User: The target is acetolactate synthase from Thiotrichales.

Target sequence: MQQKIYFISMTTENALSVLQRISSIFSRHRINIEQMNVFETANKGVSHFSLVLHSNDEKIQKVVRQLAKVIEVIDIQISNSMPITTEEATNKESLKVA

Starting antibody Fv, with heavy (HC) and light (LC) chains each numbered sequentially: VH: EVQLVESGGGLVQPGGSLRLSCAASGFKLRRRDMNWVRQAPGKGLEWVGQIGGTTKGSTTHYAESVKGRFTISRDDSKNSLYLQMNSLKTEDTAVYYCARLSRGAGIEAYWGQGTTVTVSS VL: DIVMTQTPLSLSVTPGQPASISCKSSQSLLLPFGFTALNWVLQKPGQSPQRLIYEASDRDSGVPDRFSGSGSGTDFTLKISRVEAEDVGVYYCMQSRELFTFGQGTKLEIK

Modelled complex:
């Protein structure tokens, strides 16, 4: 499968071990996280995750299905960089789950 | 553990109003997109509307058949969802379901037991 | 709006025999990364709807493996490999790409 750069944004409830459980899901699929930012949002008790990683569509589907089953995860958005065509030069794809 | 329980259905005359309630347990309603779906007697399922979670600004969307007459709201302190139905018509007669449904890949789905609304003279 | 069309609208099956229900959408239900916004919902007599299949082919928790979903784009199929008495009810396909739209339903009965 062709490697691509993926951007994942998640909104989660804060709870003990949420970060650990999310990290374990990527680790189990042997996905190296290139960048990860986590911060508490204006909604108290709610965090935002911002991730950059290299993967393929097959692994991303498996990871997203497992992330969506984490009870603290509220919303997941995914985008990537695709090979450039005229139509796709400025666009990103995304998936809403939850 | 997730449960959705609707209430407030009944008999009402055309032009009347009724408010349905949906009590949720096992999760915080304000954190999820919540839907109303209805089913007229002998007919199929019809999506009625949605209220988004607070992270989406609690925005609402409605089917054209009910827009302007129905209003979805939420009371976070009671963990309850509401459907205010005004200017009711006989074609609004249905069982009304409260549902937690994911858009897109549709990973999660939960349905209540339904409450019956009858609109007749 | 995305229109969902099911065939057949009614199906009568001898117990132990297979069943197949077709669903067609007026627009592609393909999402980024190979996801598909197609769900199958069962409503048994006198009960609330319950989901069987999401992502065109993934069984929901507790759904027997005799239920399988397939298809992509605009054409989808639900198959029951061996129909049992408890499978009686109305089956709906539902798109989740643009809010939600249901097919007309397929009533499954036992001969």
């Amino acid at each position: 499968m062709q490697q691509k750069i993926y951007f994942i944004s998640m909104t989660t409830e804060n709870a003990l071990s949420v970060l650990q459980r999310i990290s374990s899901i990527f680790s189990r699929h042997r996905i190296n996280i290139e960048q990860m930012n986590v911060f508490e949002t204006a909604n108290k008790g709610v965090s935002h995750f911002s991730l950059v990683l290299h993967s393929n569509d097959e692994k991303i589907q498996k990871v997203v299905r497992q992330l969506a089953k984490v009870i603290e995860v509220i919303d997941i958005q995914i985008s990537n960089s695709m090979p450039i065509t005229t139509e796709e030069a400025t666009n990103k794809e995304s998936l809403k789950v939850a | 553990e997730v449960q959705l329980v609707e209430s407030g259905g009944g008999l009402v005359q055309p032009g009347g109003s009724l408010r349905l309630s949906c009590a949720a347990s096992g999760f915080k309603l304000r954190r999820r997109d919540m839907n109303w779906v209805r089913q007229a007697p002998g007919k199929g399922l019809e999506w009625v509307g949605q209220i988004g979670g607070t992270t989406k600004g609690s925005t609402t969307h409605y089917a054209e058949s009910v827009k302007g007459r129905f209003t979805i709201s939420r009371d976070d302190s009671k963990n309850s969802l509401y459907l205010q139905m005004n200017s009711l018509k006989t074609e609004d007669t249905a069982v009304y379901y409260c549902a937690r449904l994911s858009r897109g890949a549709g990973i999660e789905a939960y349905w209540g037991q339904g409450t019956t609304v009858t609109v007749s003279s | 709006d995305i229109v969902m069309t099911q065939t057949p609208l009614s199906l009568s099956v001898t117990p132990g025999q297979p069943a197949s229900i077709s669903c067609k959408s007026s627009q592609s239900l393909l999402l980024p990364f190979g996801f598909t916004a197609l769900n199958w919902v069962l409503q048994k007599p006198g009960q609330s709807p319950q989901r069987l299949i999401y992502e065109a082919s993934d069984r929901d928790s507790g759904v027997p493996d005799r239920f399988s979903g397939s298809g992509s784009g605009t054409d989808f199929t639900l198959k029951i490999s061996r129909v049992e008495a408890e499978d009686v009810g109305v089956y709906y396909c539902m798109q989740s790409r643009e809010l939600f739209t249901f097919g007309q339903g397929t009533k499954l009965e036992i001969k």

Expert: All structures and effects of sequence changes here are inferred from computational predictions, not measured.

User: The first candidate is LC F35→N, in CDR-L1, where the phenylalanine rests against target Q61, V64 and L95. What does this do to binding?

Expert: Predicted binding becomes far weaker, so the starting design remains the template. The variant cannot be placed reliably on the target. A small, polar asparagine probably cannot cover this largely hydrophobic patch.

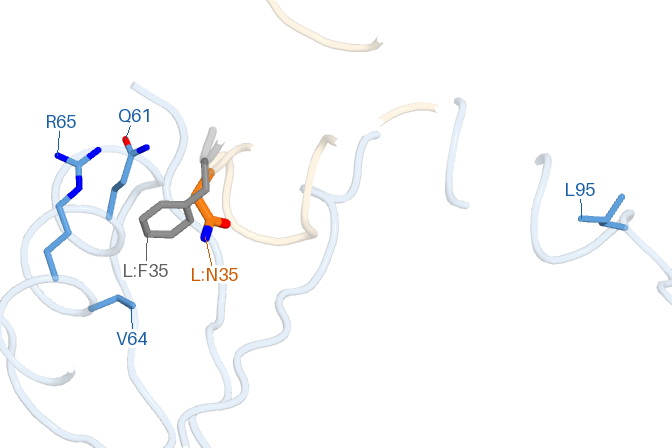
LC F35→N, with the old side chain gray, the new one orange, and target Q61, V64, R65 and L95 blue. Dashes in these pictures mark polar contacts in a single prediction; the discussion ignores those that don't recur across predictions.

User: In CDR-H3, HC G104 grazes target K96, and HC I107 touches target A68. Should G104→N and I107→F go into affinity maturation?

Expert: Yes, the pair is predicted to boost binding and joins the template. N104 meets target V97, while F107 reaches target A68, V73, I76, V97 and A98. HC T55 also gains a hydrogen bond to target D75. The ring plausibly fills a hydrophobic hollow, though neither replacement can be credited alone.

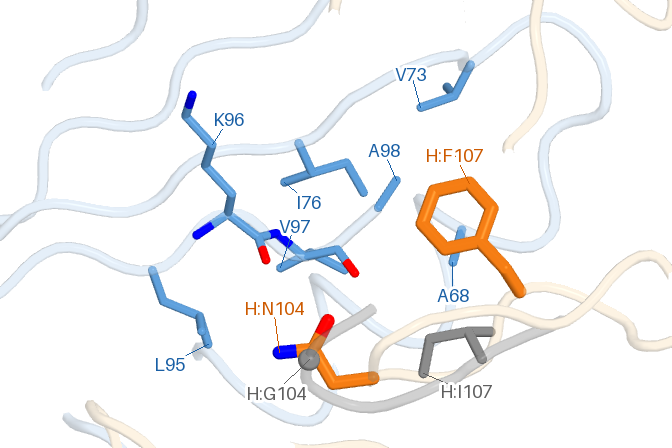
HC G104→N and I107→F with target A68, V73, I76 and L95 through A98.

User: LC D58, in CDR-L2, forms a salt bridge with target R65. Does D58→F improve binding?

Expert: Yes, in the prediction, and it is carried forward. F58 gives up the salt bridge but still lies against R65. An aromatic face can pair well with arginine, which may outweigh the lost charge pairing.

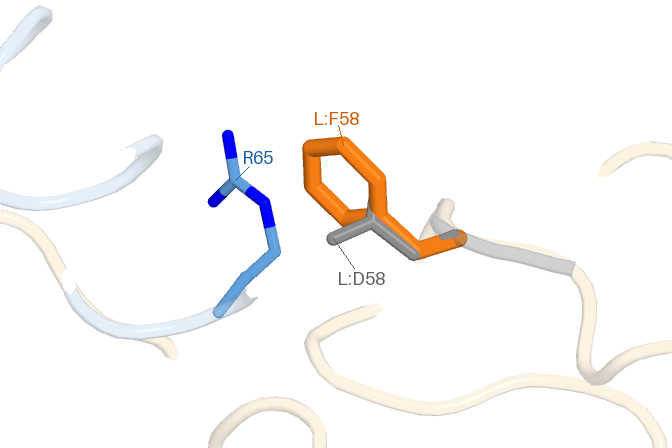
LC D58→F beside target R65.

User: Next come HC G106→D and LC F58→Y. The glycine skims target A68 and K69, and the phenylalanine contacts target R65. Is binding preserved?

Expert: No, it is predicted to fall, and the template stands. D106 touches target A98 and Y58 adds a hydrogen bond to R65, but HC F107 loses target V73, I76 and V97. Unseating that ring may be the cost, with the blame unresolved between the two replacements.

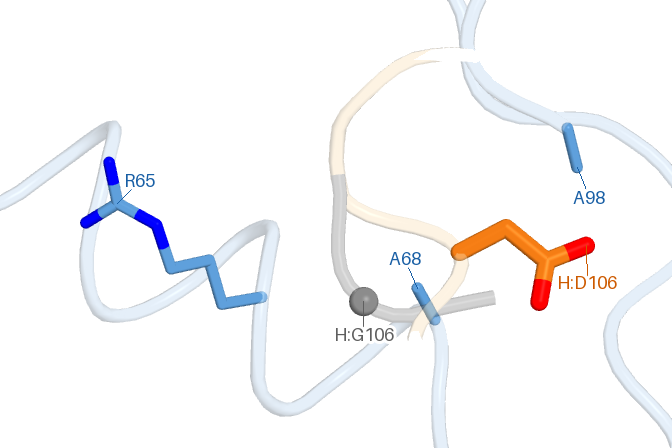
HC G106→D with target R65, A68 and A98.

User: In the current template, HC N104 only brushes target V97. What consequence does N104→L have?

Expert: Modelled binding becomes much stronger, making this the new template. L104 nestles against target L95 and V97, and neighbouring HC A105 now meets target V64 and R65, although A105 and HC F107 both let go of V97. Leucine likely suits these two nonpolar target side chains better than an amide does.

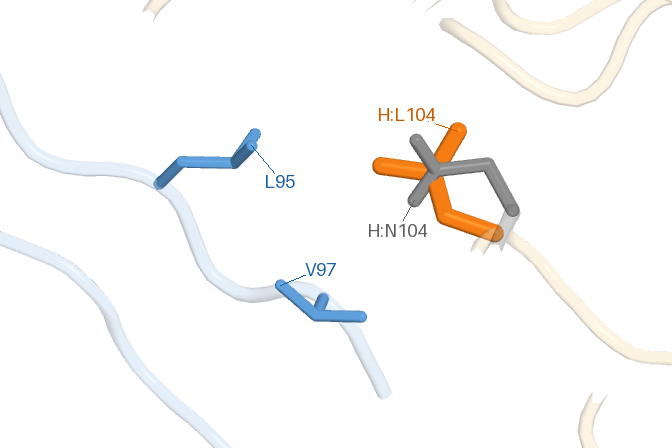
HC N104→L with target L95 and V97.

User: HC R103 hydrogen-bonds to the backbone of target K96, and LC F58 leans on target R65. Are R103→Q and F58→Y worth including together?

Expert: No, they are expected to undermine binding. Q103 trades the backbone bond for contact with target V97, and Y58 hydrogen-bonds to R65. Despite some gains elsewhere, HC A105 loses target V64 and R65. Both candidates containing Y58 fare worse, but neither isolates its effect.

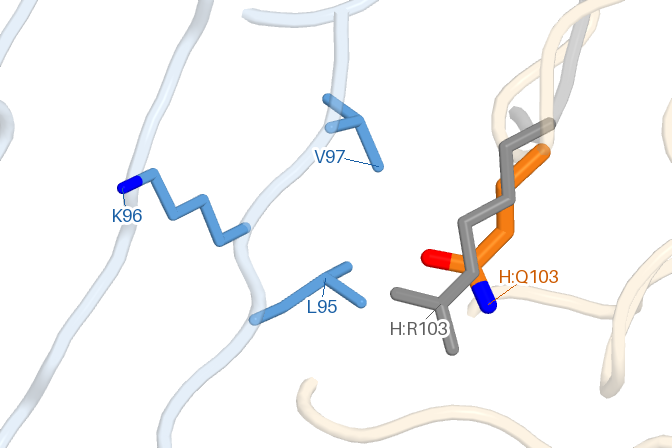
HC R103→Q with target L95, K96 and V97.

User: Starting from those same contacts, does HC R103→K with LC F58→E improve binding?

Expert: No, the prediction is roughly neutral, so the template is unchanged. K103 only skirts target L95, K96 and V97, while E58 lies along target R65 and forms a salt bridge. Each may be an adequate substitute, or a gain at one position may mask a loss at the other.

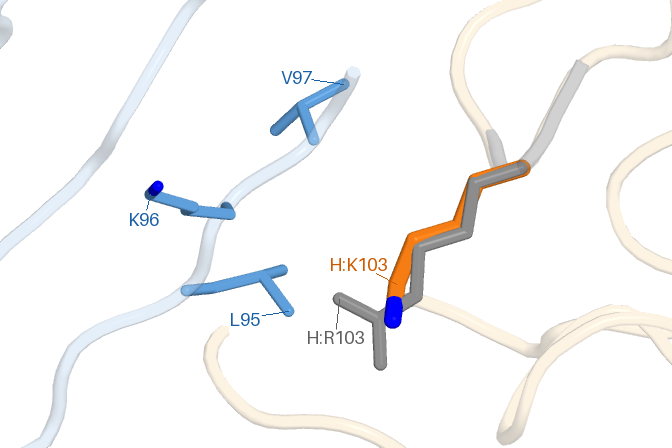
HC R103→K with target L95, K96 and V97.

User: HC L104 contacts target L95 and V97, while LC F35 covers target Q61, V64, I78 and L95. Does binding survive L104→Y with F35→L?

Expert: It is predicted to drop sharply. Y104 leaves L95 and touches target V64, R65, A68 and V97, while L35 keeps only Q61 and L95. HC T55, K56 and R103 all lose their hydrogen bonds to the target. Extra bulk at one site and less coverage at the other may shift the fit.

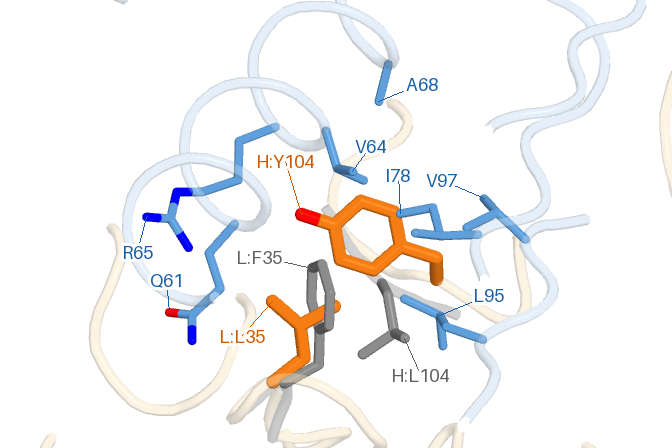
HC L104→Y and LC F35→L with target Q61, V64, R65, A68, I78, L95 and V97.

User: What happens with HC L104→I and HC F107→S? The leucine sits on target L95 and V97, and the phenylalanine on target A68, V73, I76 and A98.

Expert: Computed binding becomes much weaker. I104 keeps both partners, but S107 retains only A68, and HC A105 loses target V64 and R65. Removing the ring's hydrophobic surface seems the likelier cause, although isoleucine's different branching could contribute.

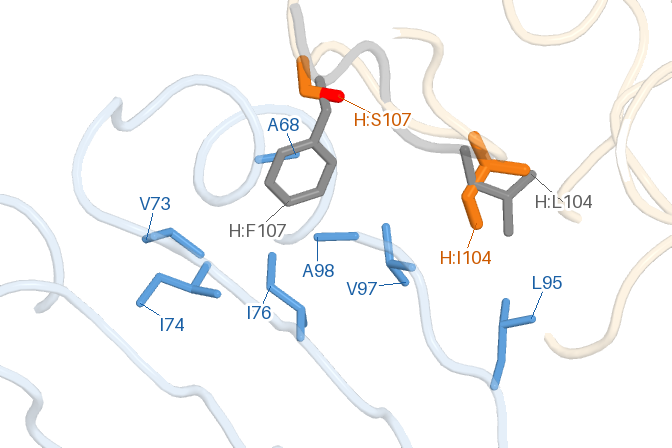
HC L104→I and F107→S with target A68, V73, I76, L95, V97 and A98.

User: LC Y54 is a framework residue that makes only glancing contact with target R65 and K69. Should Y54→R be taken forward?

Expert: No, it is predicted to undermine binding severely. R54 finds no stable partner on the target, and HC A105 loses target V64. Those small changes hardly explain the size of the drop. Repulsion from R65 and K69 is one possibility, and lost support for CDR-H3 is another.

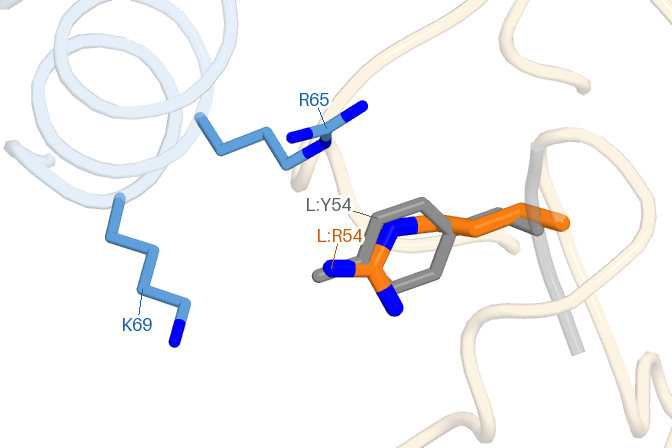
LC Y54→R with target R65 and K69.

User: LC F33 touches target Y6, I78, S79, N80, E93, S94 and L95, and its backbone hydrogen-bonds to target Q61. Does F33→D help?

Expert: No, it makes predicted binding far worse, and no trustworthy arrangement of the complex emerges. The ring probably acts as an anchor across this broad surface, a role that a short, charged aspartate is poorly equipped to fill.

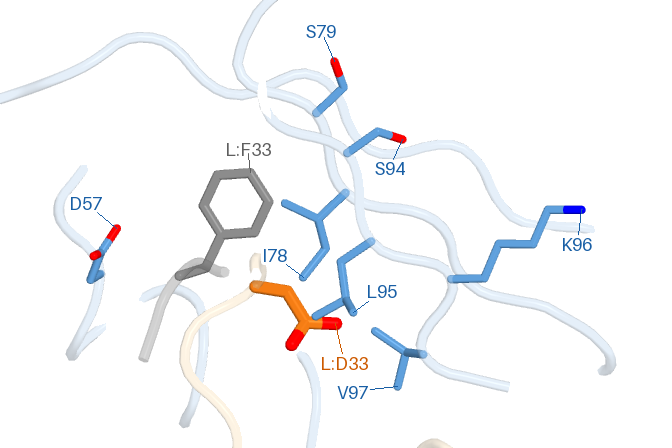
LC F33→D, with the variant laid onto the template's pose, near target D57, I78, S79 and S94 through V97.

User: Is binding maintained with HC F107→P and LC L31→M? F107 spans target A68, V73, I76 and A98, and L31 touches target L95.

Expert: No, it is greatly reduced in the prediction. M31 still reaches L95, but P107 has no lasting target contact. HC L104 also loses target V97, and HC A105 loses target V64. Proline both removes the ring and restricts the loop's backbone, so it is the main suspect, though it is not tested alone.

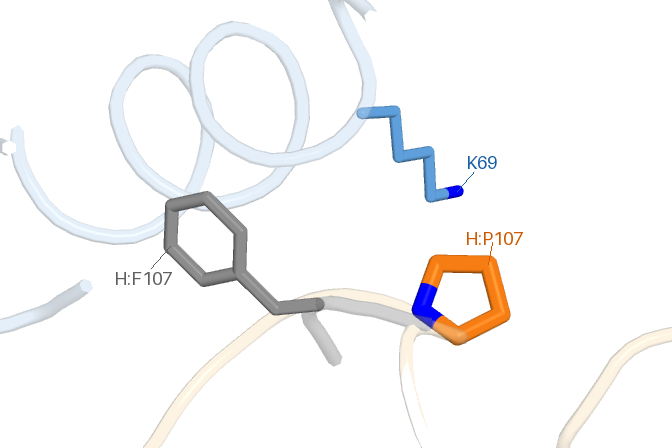
HC F107→P, with the template binder laid onto the new pose, near target K69.

User: How does HC R103→G affect binding, given the arginine's hydrogen bond to the backbone of target K96?

Expert: Binding is expected to weaken. G103 makes no persistent contact, although HC F107 regains target V97. The lysine candidate holds level without that hydrogen bond, so the bond may not be the whole story. A long, basic side chain may help here, and glycine could also loosen the loop.

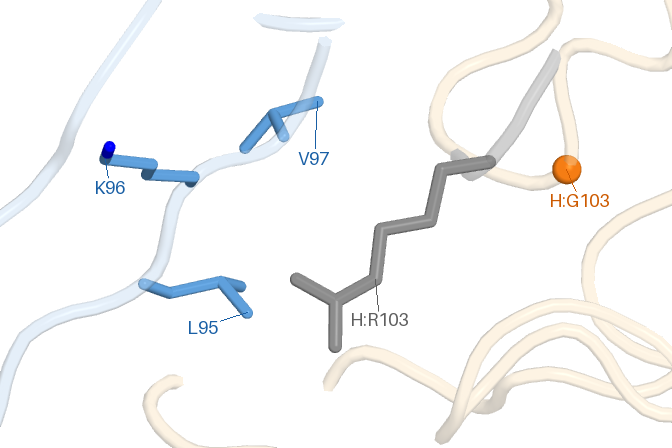
HC R103→G with target L95, K96 and V97.

User: In CDR-H1, HC R32 hydrogen-bonds to the backbone of target I71 and V73. Does R32→Y belong in affinity maturation?

Expert: It is optional, since predicted binding is about the same, and the template keeps arginine. Y32 rests against target I74, and HC L104 gains a backbone-to-backbone hydrogen bond with target V97. These contacts may make up for the lost bonds.

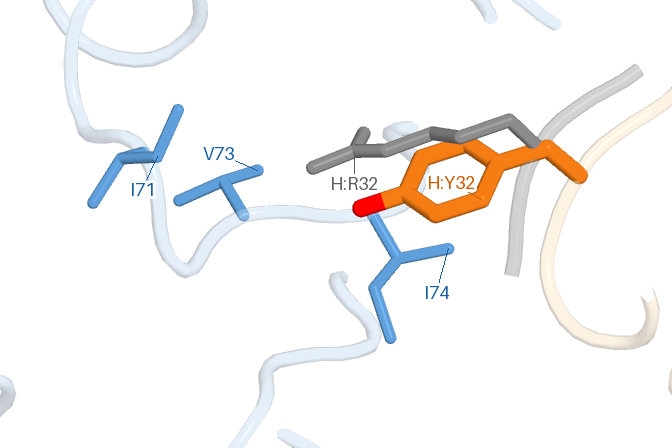
HC R32→Y with target I71, V73 and I74.

User: HC A105 sits against target V64 and R65. Does A105→W strengthen binding?

Expert: No, modelled binding is far worse. W105 reaches target V64, I76, I78, L95 and V97, but HC K56 and R103 lose their hydrogen bonds to the backbone of target A98 and K96, respectively. The bulky ring may displace the end of the target chain, costing more than its new contacts return.

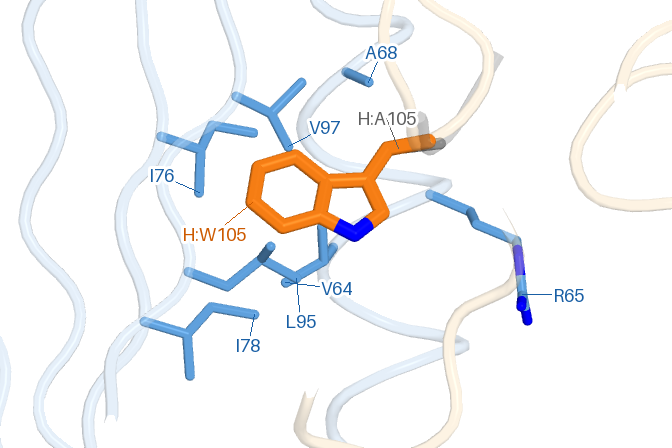
HC A105→W with target V64, R65, A68, I76, I78, L95 and V97.

User: Which candidate ranks highest overall?

Expert: The one carrying HC G104→L, HC I107→F and LC D58→F relative to the start. It is predicted to bind far better than the starting design, and its interface is modelled with confidence.

Final sequence: VH: EVQLVESGGGLVQPGGSLRLSCAASGFKLRRRDMNWVRQAPGKGLEWVGQIGGTTKGSTTHYAESVKGRFTISRDDSKNSLYLQMNSLKTEDTAVYYCARLSRLAGFEAYWGQGTTVTVSS VL: DIVMTQTPLSLSVTPGQPASISCKSSQSLLLPFGFTALNWVLQKPGQSPQRLIYEASFRDSGVPDRFSGSGSGTDFTLKISRVEAEDVGVYYCMQSRELFTFGQGTKLEIK

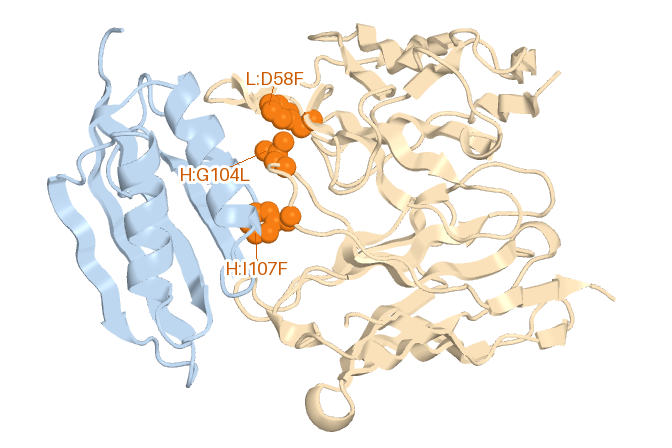
The whole final complex, with the target pale blue, the binder pale orange and side chains that differ from the start as orange spheres.

User: What does this target want from a binder?

Expert: The predictions favor well-fitted hydrophobic side chains in CDR-L1 and CDR-H3. Phenylalanines at LC 33 and 35 cover the surface around target I78 and L95. Leucine at HC 104 meets target L95 and V97, and phenylalanine at HC 107 spans target A68, V73, I76 and A98. Between these two, a small alanine at HC 105 fits against target V64 and R65.

Around that core, they favor phenylalanine over aspartate at LC 58 beside target R65, which keeps a salt bridge with LC E55. Arginine suits HC 103, with lysine a possible substitute, while HC 32 accepts arginine or tyrosine.

They disfavor small polar residues in place of the core rings, tryptophan at HC 105, glycine at HC 103 and arginine at LC 54. Proline at HC 107, tyrosine at HC 104 and aspartate at HC 106 also look risky, though each appears only in a paired replacement.